A phenylalanine on a helix offers its aromatic ring to any binder that approaches this site on the target, a post-transcriptional regulator from Fictibacillus. The rest of the largely helical site mixes hydrophobic side chains with polar and charged ones.

Target sequence: MNATSFEELQDQVEPALKSKTEEFHFLGYESVTSEEIWDCVIQKAQKKKVEVRLHVLVGLILNLSLTDFMNWLTLEAYKRDVK

Starting minibinder, 94 residues: NDEEKDKNVIFFFTATLNEKGDKFLIRILLVKEDGVVLLGTYPLPKNPSSISREEVLEQMKDAIRKAAKEYGISDKLRDEALKEAEDLLDEILN

Computed backbone of the complex, before any changes:
């Protein structure tokens, strides 16, 4: 199998992550970081058992809605507060 | 010989209103097997003149054509991206 690690894919999709981060900033959420977006995207990719290909990840990044991302952030914060 | 390798090459378009709701920010990205390239960023007022609309569309098309030449993208994929640029502006502008 020639699956590329998520770390290597993160570097390759950096322009897409930066673009999405700036998109969320333009929508008024300036505290959002590219690391948070990346964490959300790789979690979604793992849950869907999506083949780890560059263009698939870019699609997940660029199609990520603010609503889905904010819901994910809320759930992540809740997980830290609940054992 | 590289034009036959565009199976995993995709143009992505995004259009986002800014925080104040008076300008679109349009971006075109090219996804290749080895990485992602930002082809251009195009601010456009929400209610542009017909001249401003056509100028932005021409800039978007020029970037697509330039990328197709530079990266060996097929005429079919290039033409699909050119149409997508037109369709995007029609969709986001009333």
């Amino acid at each position: 199998m020639n699956a590329t690690s998520f770390e290597e894919l993160q570097d390759q999709v950096e322009p897409a992550l930066k673009s999405k981060t700036e998109e969320f900033h333009f929508l008024g959420y300036e505290s959002v970081t590219s690391e948070e977006i990346w964490d959300c995207v790789i979690q979604k990719a793992q849950k869907k058992k999506v083949e780890v290909r560059l263009h698939v990840l870019v699609g997940l990044i660029l199609n990520l809605s603010l609503t889905d991302f904010m819901n994910w952030l809320t759930l992540e914060a809740y997980k830290r507060d609940v054992k | 010989n590289d034009e036959e390798k565009d199976k995993n090459v995709i143009f992505f378009f995004t259009a986002t209103l800014n925080e104040k709701g008076d300008k679109f920010l349009i971006r075109i990205l090219l996804v290749k097997e080895d990485g992602v390239v930002l082809l251009g960023t195009y601010p456009l007022p929400k209610n542009p003149s017909s001249i401003s609309r056509e100028e932005v569309l021409e800039q978007m098309k020029d970037a697509i054509r330039k990328a197709a030449k530079e990266y060996g993208i097929s005429d079919k994929l290039r033409d699909e991206a050119l149409k997508e640029a037109e369709d995007l502006l029609d969709e986001i502008l009333n």

The binder lays three strands across the site. Its L25 meets that phenylalanine, target F26, its F12 rests on target V58, G59 and L62, and its R27 forms a salt bridge with target E22. Every structure and effect on binding here is computed, not measured. Each design is built from, and compared with, the working design, meaning the best so far.

## Design 1

What does Y42W, a larger ring on the binder's third strand, do?

Prediction: Computed affinity rises, and W42 is kept. Neither ring touches the target steadily. Elsewhere, binder L29 gains contact with target L62 and binder N8 loses its hydrogen bond to target R53, leaving no clear explanation.

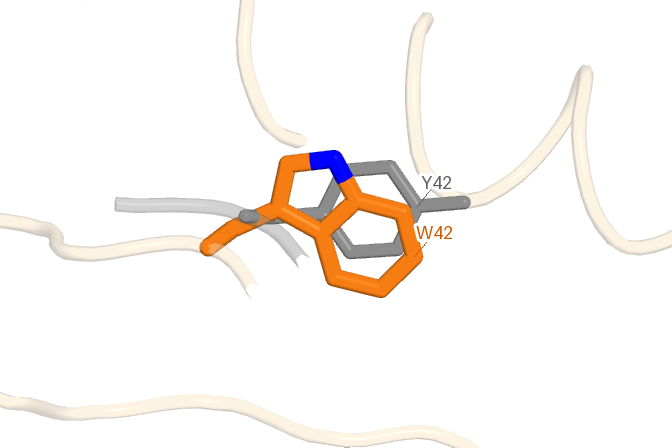
Y42W, with the old side chain gray and the new one orange; target residues, blue in close-ups, are too distant to appear here. Here and below, any dashes link polar atoms that lie close in one sampled model; only those that persist from model to model count as bonds in the text.

## Design 2

How do two tyrosines, T16Y and L38Y, fare?

Prediction: Modelled affinity falls sharply, and both are dropped. Binder T16 had hydrogen-bonded to target E23 and nestled against F26 and L27, while binder L38 grazed target P15 and S19. The variant cannot be placed reliably, so crowding by the rings is only a guess.

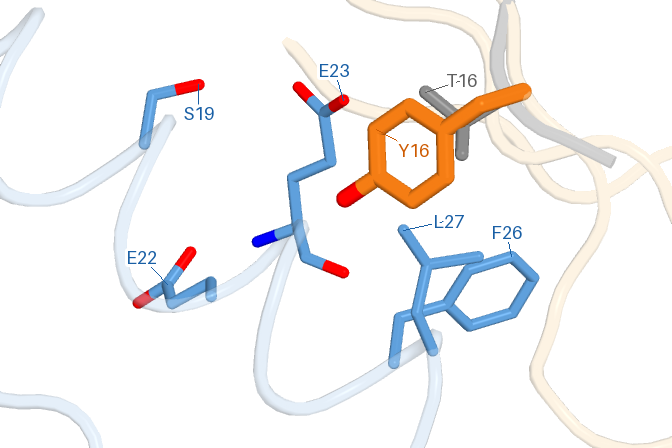
T16Y laid onto the earlier pose, with target S19, E22, E23, F26 and L27.

## Design 3

What if G35E puts an acidic side chain on the third strand?

Prediction: There is a large rise in predicted affinity, and E35 joins the working design. The glycine skimmed target Q12 and L54, and the glutamate only skims L54. Binder V36 trades a backbone hydrogen bond with target Q12 for packing against V58. Replacing a flexible glycine may steady the strand.

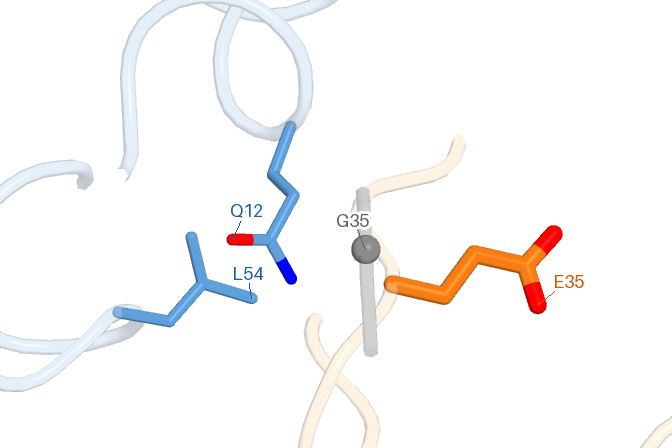
G35E beside target Q12 and L54.

## Design 4

What follows from L29W on the second strand and D34N in a loop?

Prediction: Expected affinity falls, so neither stays. The tryptophan keeps leucine's contacts with target A16 and L62 and adds P15 and S19, while binder N34 lacks the aspartate's backbone hydrogen bond to target Q12. Binder T16 and N18 also lose interactions around target E23, F26 and L27. Extra bulk in one place may loosen the fit in another.

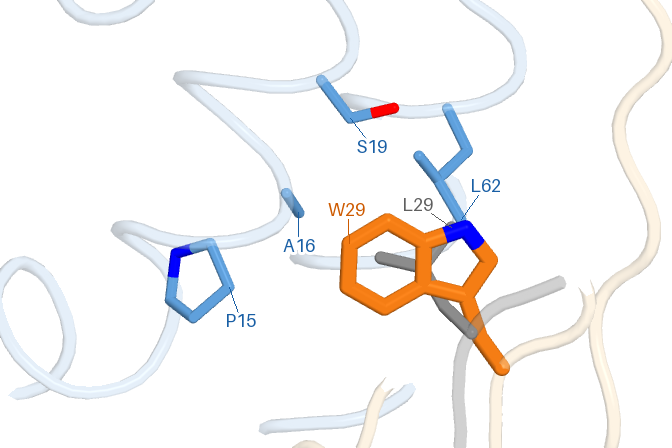
L29W among target P15, A16, S19 and L62.

## Design 5

How does the binder respond to E19P in a loop and K32R on the second strand?

Prediction: Its computed affinity rises, and both carry forward. Proline settles against target L27, which glutamate hardly reached, and arginine brushes target L54, where lysine had no stable contact. A nonpolar ring plausibly suits leucine better than a charge does, but neither replacement is tested alone.

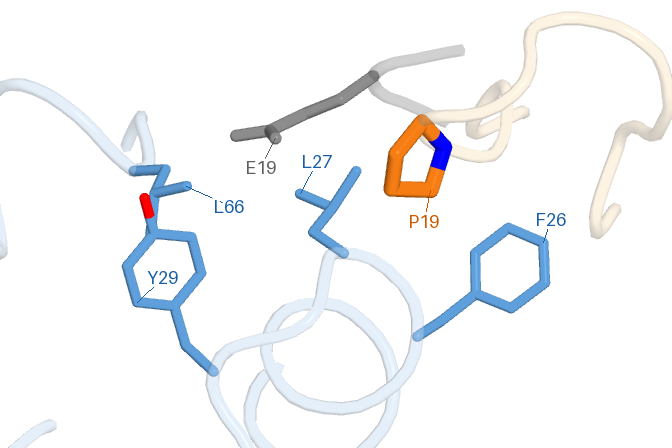
E19P with target F26, L27, Y29 and L66.

## Design 6

What happens when N8D is paired with E35G?

Prediction: Modelled affinity falls steeply, and the pair is rejected. Binder position 8 exchanges a hydrogen bond to target R53 for a salt bridge, while position 35 still only grazes the target. Undoing design 3 is a likely cause, though N8D may contribute.

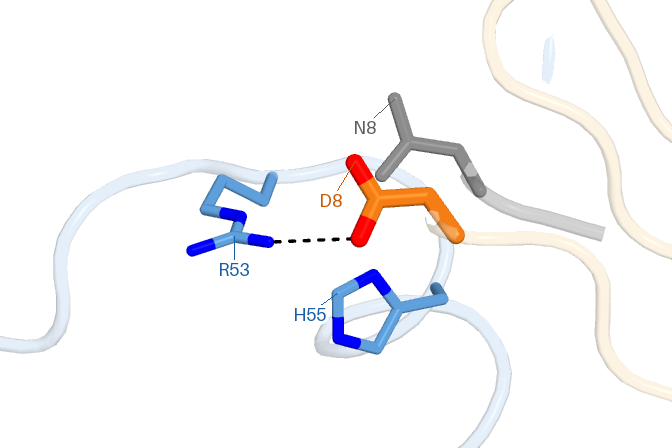
N8D near target R53 and H55.

## Design 7

What comes of two smaller residues, T16S and D34G?

Prediction: A large fall in predicted affinity rules the pair out. Serine hydrogen-bonds to target E23 and still meets F26, but lacks threonine's packing on L27. Binder position 34 stays in light contact with target Q12 and L54. The missing methyl group or a floppier loop could be responsible.

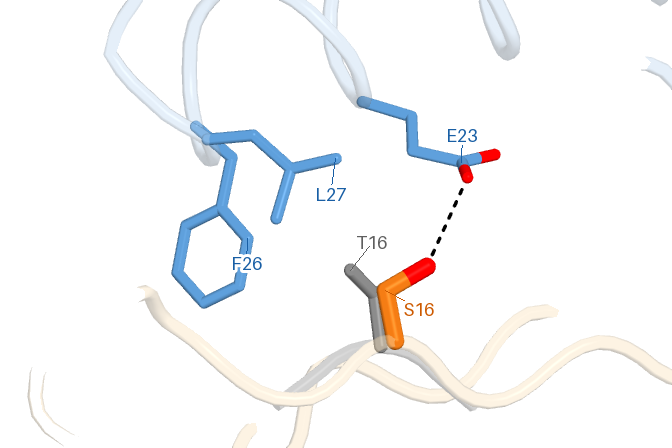
T16S with target E23, F26 and L27.

## Design 8

How does the second strand take R27K and L29Y?

Prediction: Computed affinity falls far, and the working design stands. Binder R27 had bonded to target S19 and E22, and binder L29 had fitted against target A16 and L62. No dependable pose emerges for the variant. As in design 4, a ring at binder position 29 may be too bulky.

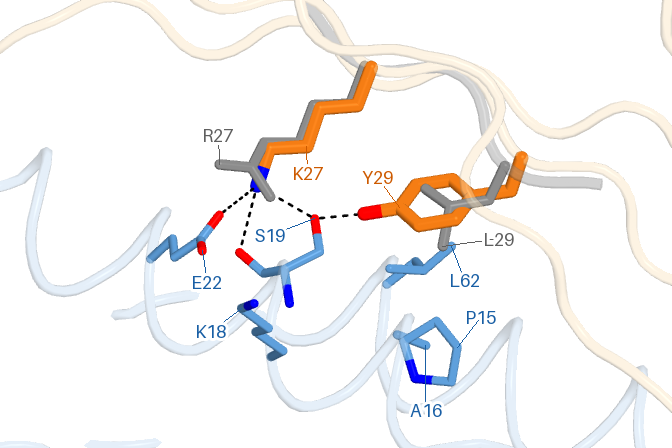
L29Y and R27K with target A16, S19, E22 and L62.

## Design 9

What do N1S at the chain's start and P43F on the third strand bring?

Prediction: Together they raise the predicted affinity, and both are adopted. Binder F43 reaches target F26, whereas the proline had no lasting contact, and position 1 has none before or after. The new ring contact alone does not establish the cause.

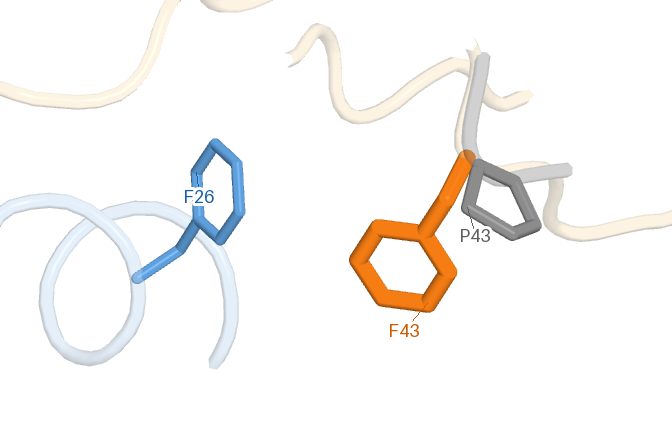
P43F beside target F26.

## Design 10

What is the effect of K23R with the charge reversal R27E?

Prediction: Expected affinity falls, and both are discarded. Either residue at binder position 23 merely brushes target F26. Binder E27 still hydrogen-bonds to target S19, but puts a negative charge beside target E22, arginine's former salt-bridge partner. Repulsion is a plausible cause.

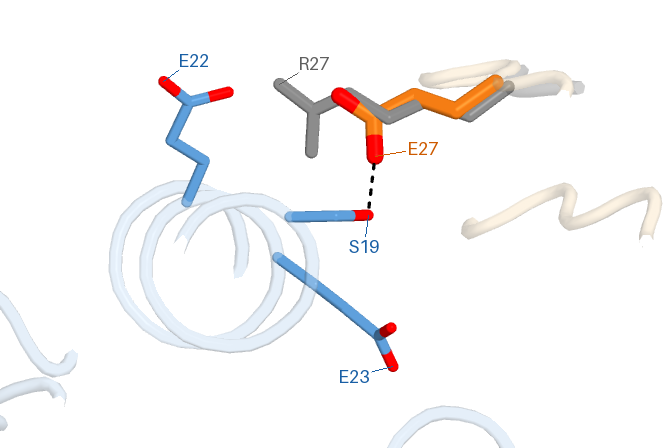
R27E with target S19, E22 and E23.

## Design 11

Where does F43T, exchanging a ring for a small polar group, lead?

Prediction: Modelled affinity holds about level, and F43 stays. Threonine gives up the contact with target F26. This suggests that design 9 owes more to removing proline, or to N1S, than to ring packing.

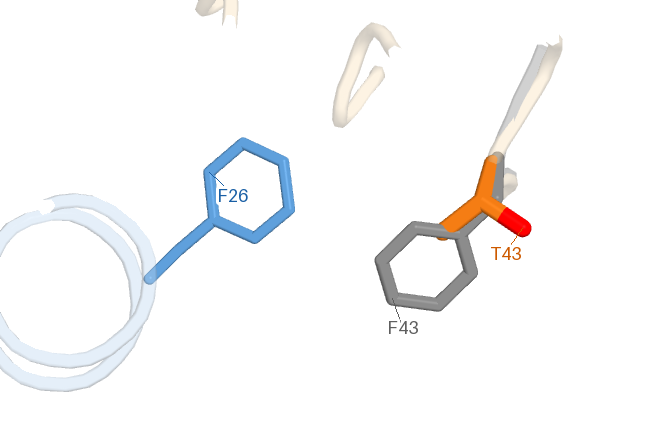
F43T beside target F26.

## Design 12

What if K23I removes a charge from the second strand?

Prediction: Little changes in computed affinity, so K23 remains. Lysine and isoleucine both just skim target F26, which may be why their chemistry matters so little.

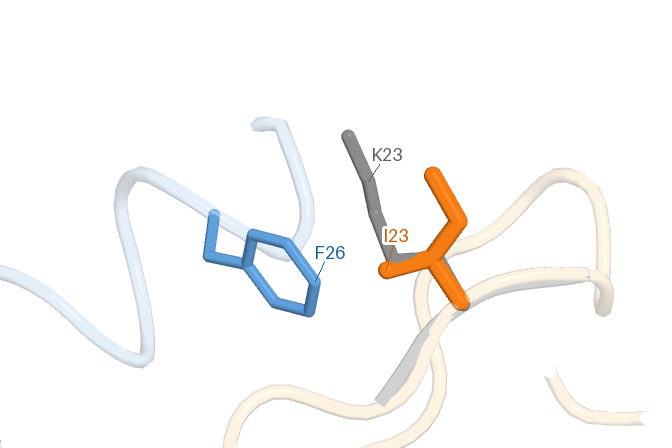
K23I near target F26.

## Design 13

How does I10V, one carbon smaller, fare on the first strand?

Prediction: Affinity is predicted to stay much the same, and I10 is retained. Valine lies against target H55 as isoleucine does, so the extra carbon seems dispensable.

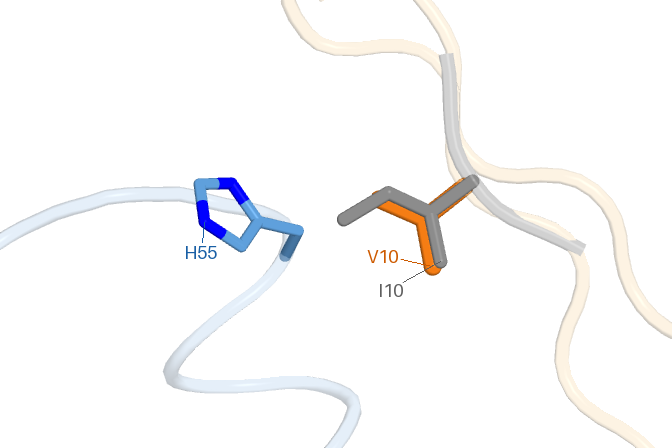
I10V with target H55.

## Design 14

What does V36A do on the third strand?

Prediction: It leaves modelled affinity about unchanged and is not adopted. Valine's packing against target P15, L54 and V58 fades to light touches. Binder E33 swaps a hydrogen bond to target M1's backbone for a salt bridge with target R53, which may compensate.

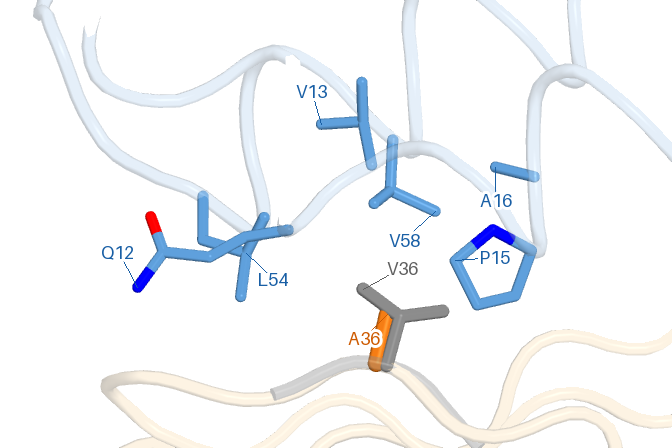
V36A among target Q12, P15, L54 and V58.

## Design 15

What happens when R27Y replaces a charge with an aromatic ring?

Prediction: Expected affinity hardly moves, and R27 stays. Tyrosine gives up the salt bridge to target E22 and hydrogen bonding to S19, but rests on target S19 and L62 and hydrogen-bonds to E23. One set of interactions apparently substitutes for the other.

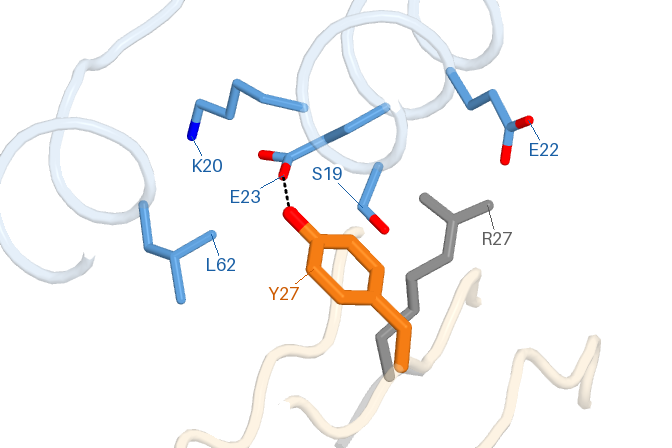
R27Y with target S19, E22, E23 and L62.

## Design 16

How does the binder's loop take P19W?

Prediction: Computed affinity falls heavily, so P19 is kept. Both residues lie against target L27, and the contacts do not explain the difference. Proline may hold a loop shape that tryptophan cannot.

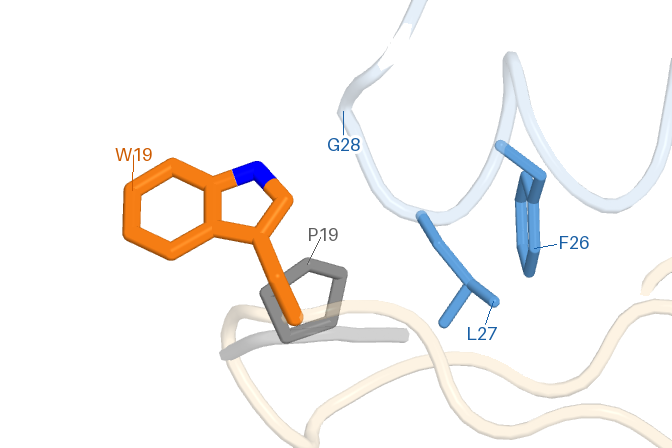
P19W near target F26, L27 and G28.

## Design 17

What results from I10F and F12T, which relocate a ring along the first strand?

Prediction: The result is a steep fall in modelled affinity, and neither is kept. Binder F10 still meets target H55, but binder T12 retains only L62 of the target's V58, G59 and L62 patch. Binder N8, T14 and V31 lose contacts too. Uncovering that patch may be costly, though the bulk of F10 could share the blame.

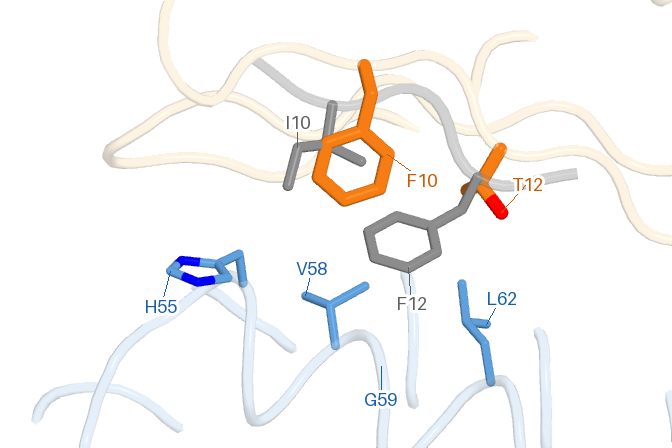
F12T and I10F with target H55, V58, G59 and L62.

## What this target wants

The best overall is design 9, carrying N1S, E19P, K32R, G35E, Y42W and P43F, with predicted affinity far above the start and a confidently modelled interface.

Final sequence: SDEEKDKNVIFFFTATLNPKGDKFLIRILLVREDEVVLLGTWFLPKNPSSISREEVLEQMKDAIRKAAKEYGISDKLRDEALKEAEDLLDEILN

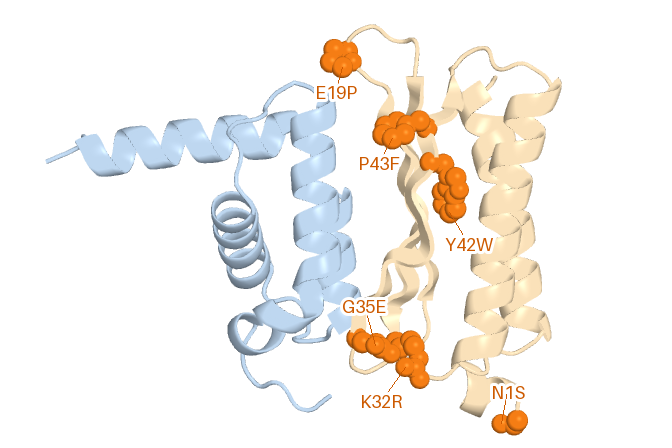
The final complex, target pale blue and binder pale orange, with side chains that differ from the start as orange spheres.

The predictions favor a hydrophobic strand face, with binder I10, F12, L29, V31 and V36 covering target P15, A16, L54, H55, V58, G59 and L62. They lean toward an aromatic ring at binder position 12, leucine rather than a large ring at 29, and threonine at 16 against target E23, F26 and L27, although these lessons all come from paired replacements. Smaller side chains are tolerated at binder positions 10 and 36.

Near target S19 and E22, the predictions accept arginine or tyrosine at binder position 27 and suggest avoiding an acid. They prefer proline to tryptophan at 19, beside target L27. They also favor glutamate over glycine at binder position 35 and tryptophan over tyrosine at 42, so residues with little or no target contact deserve attention too.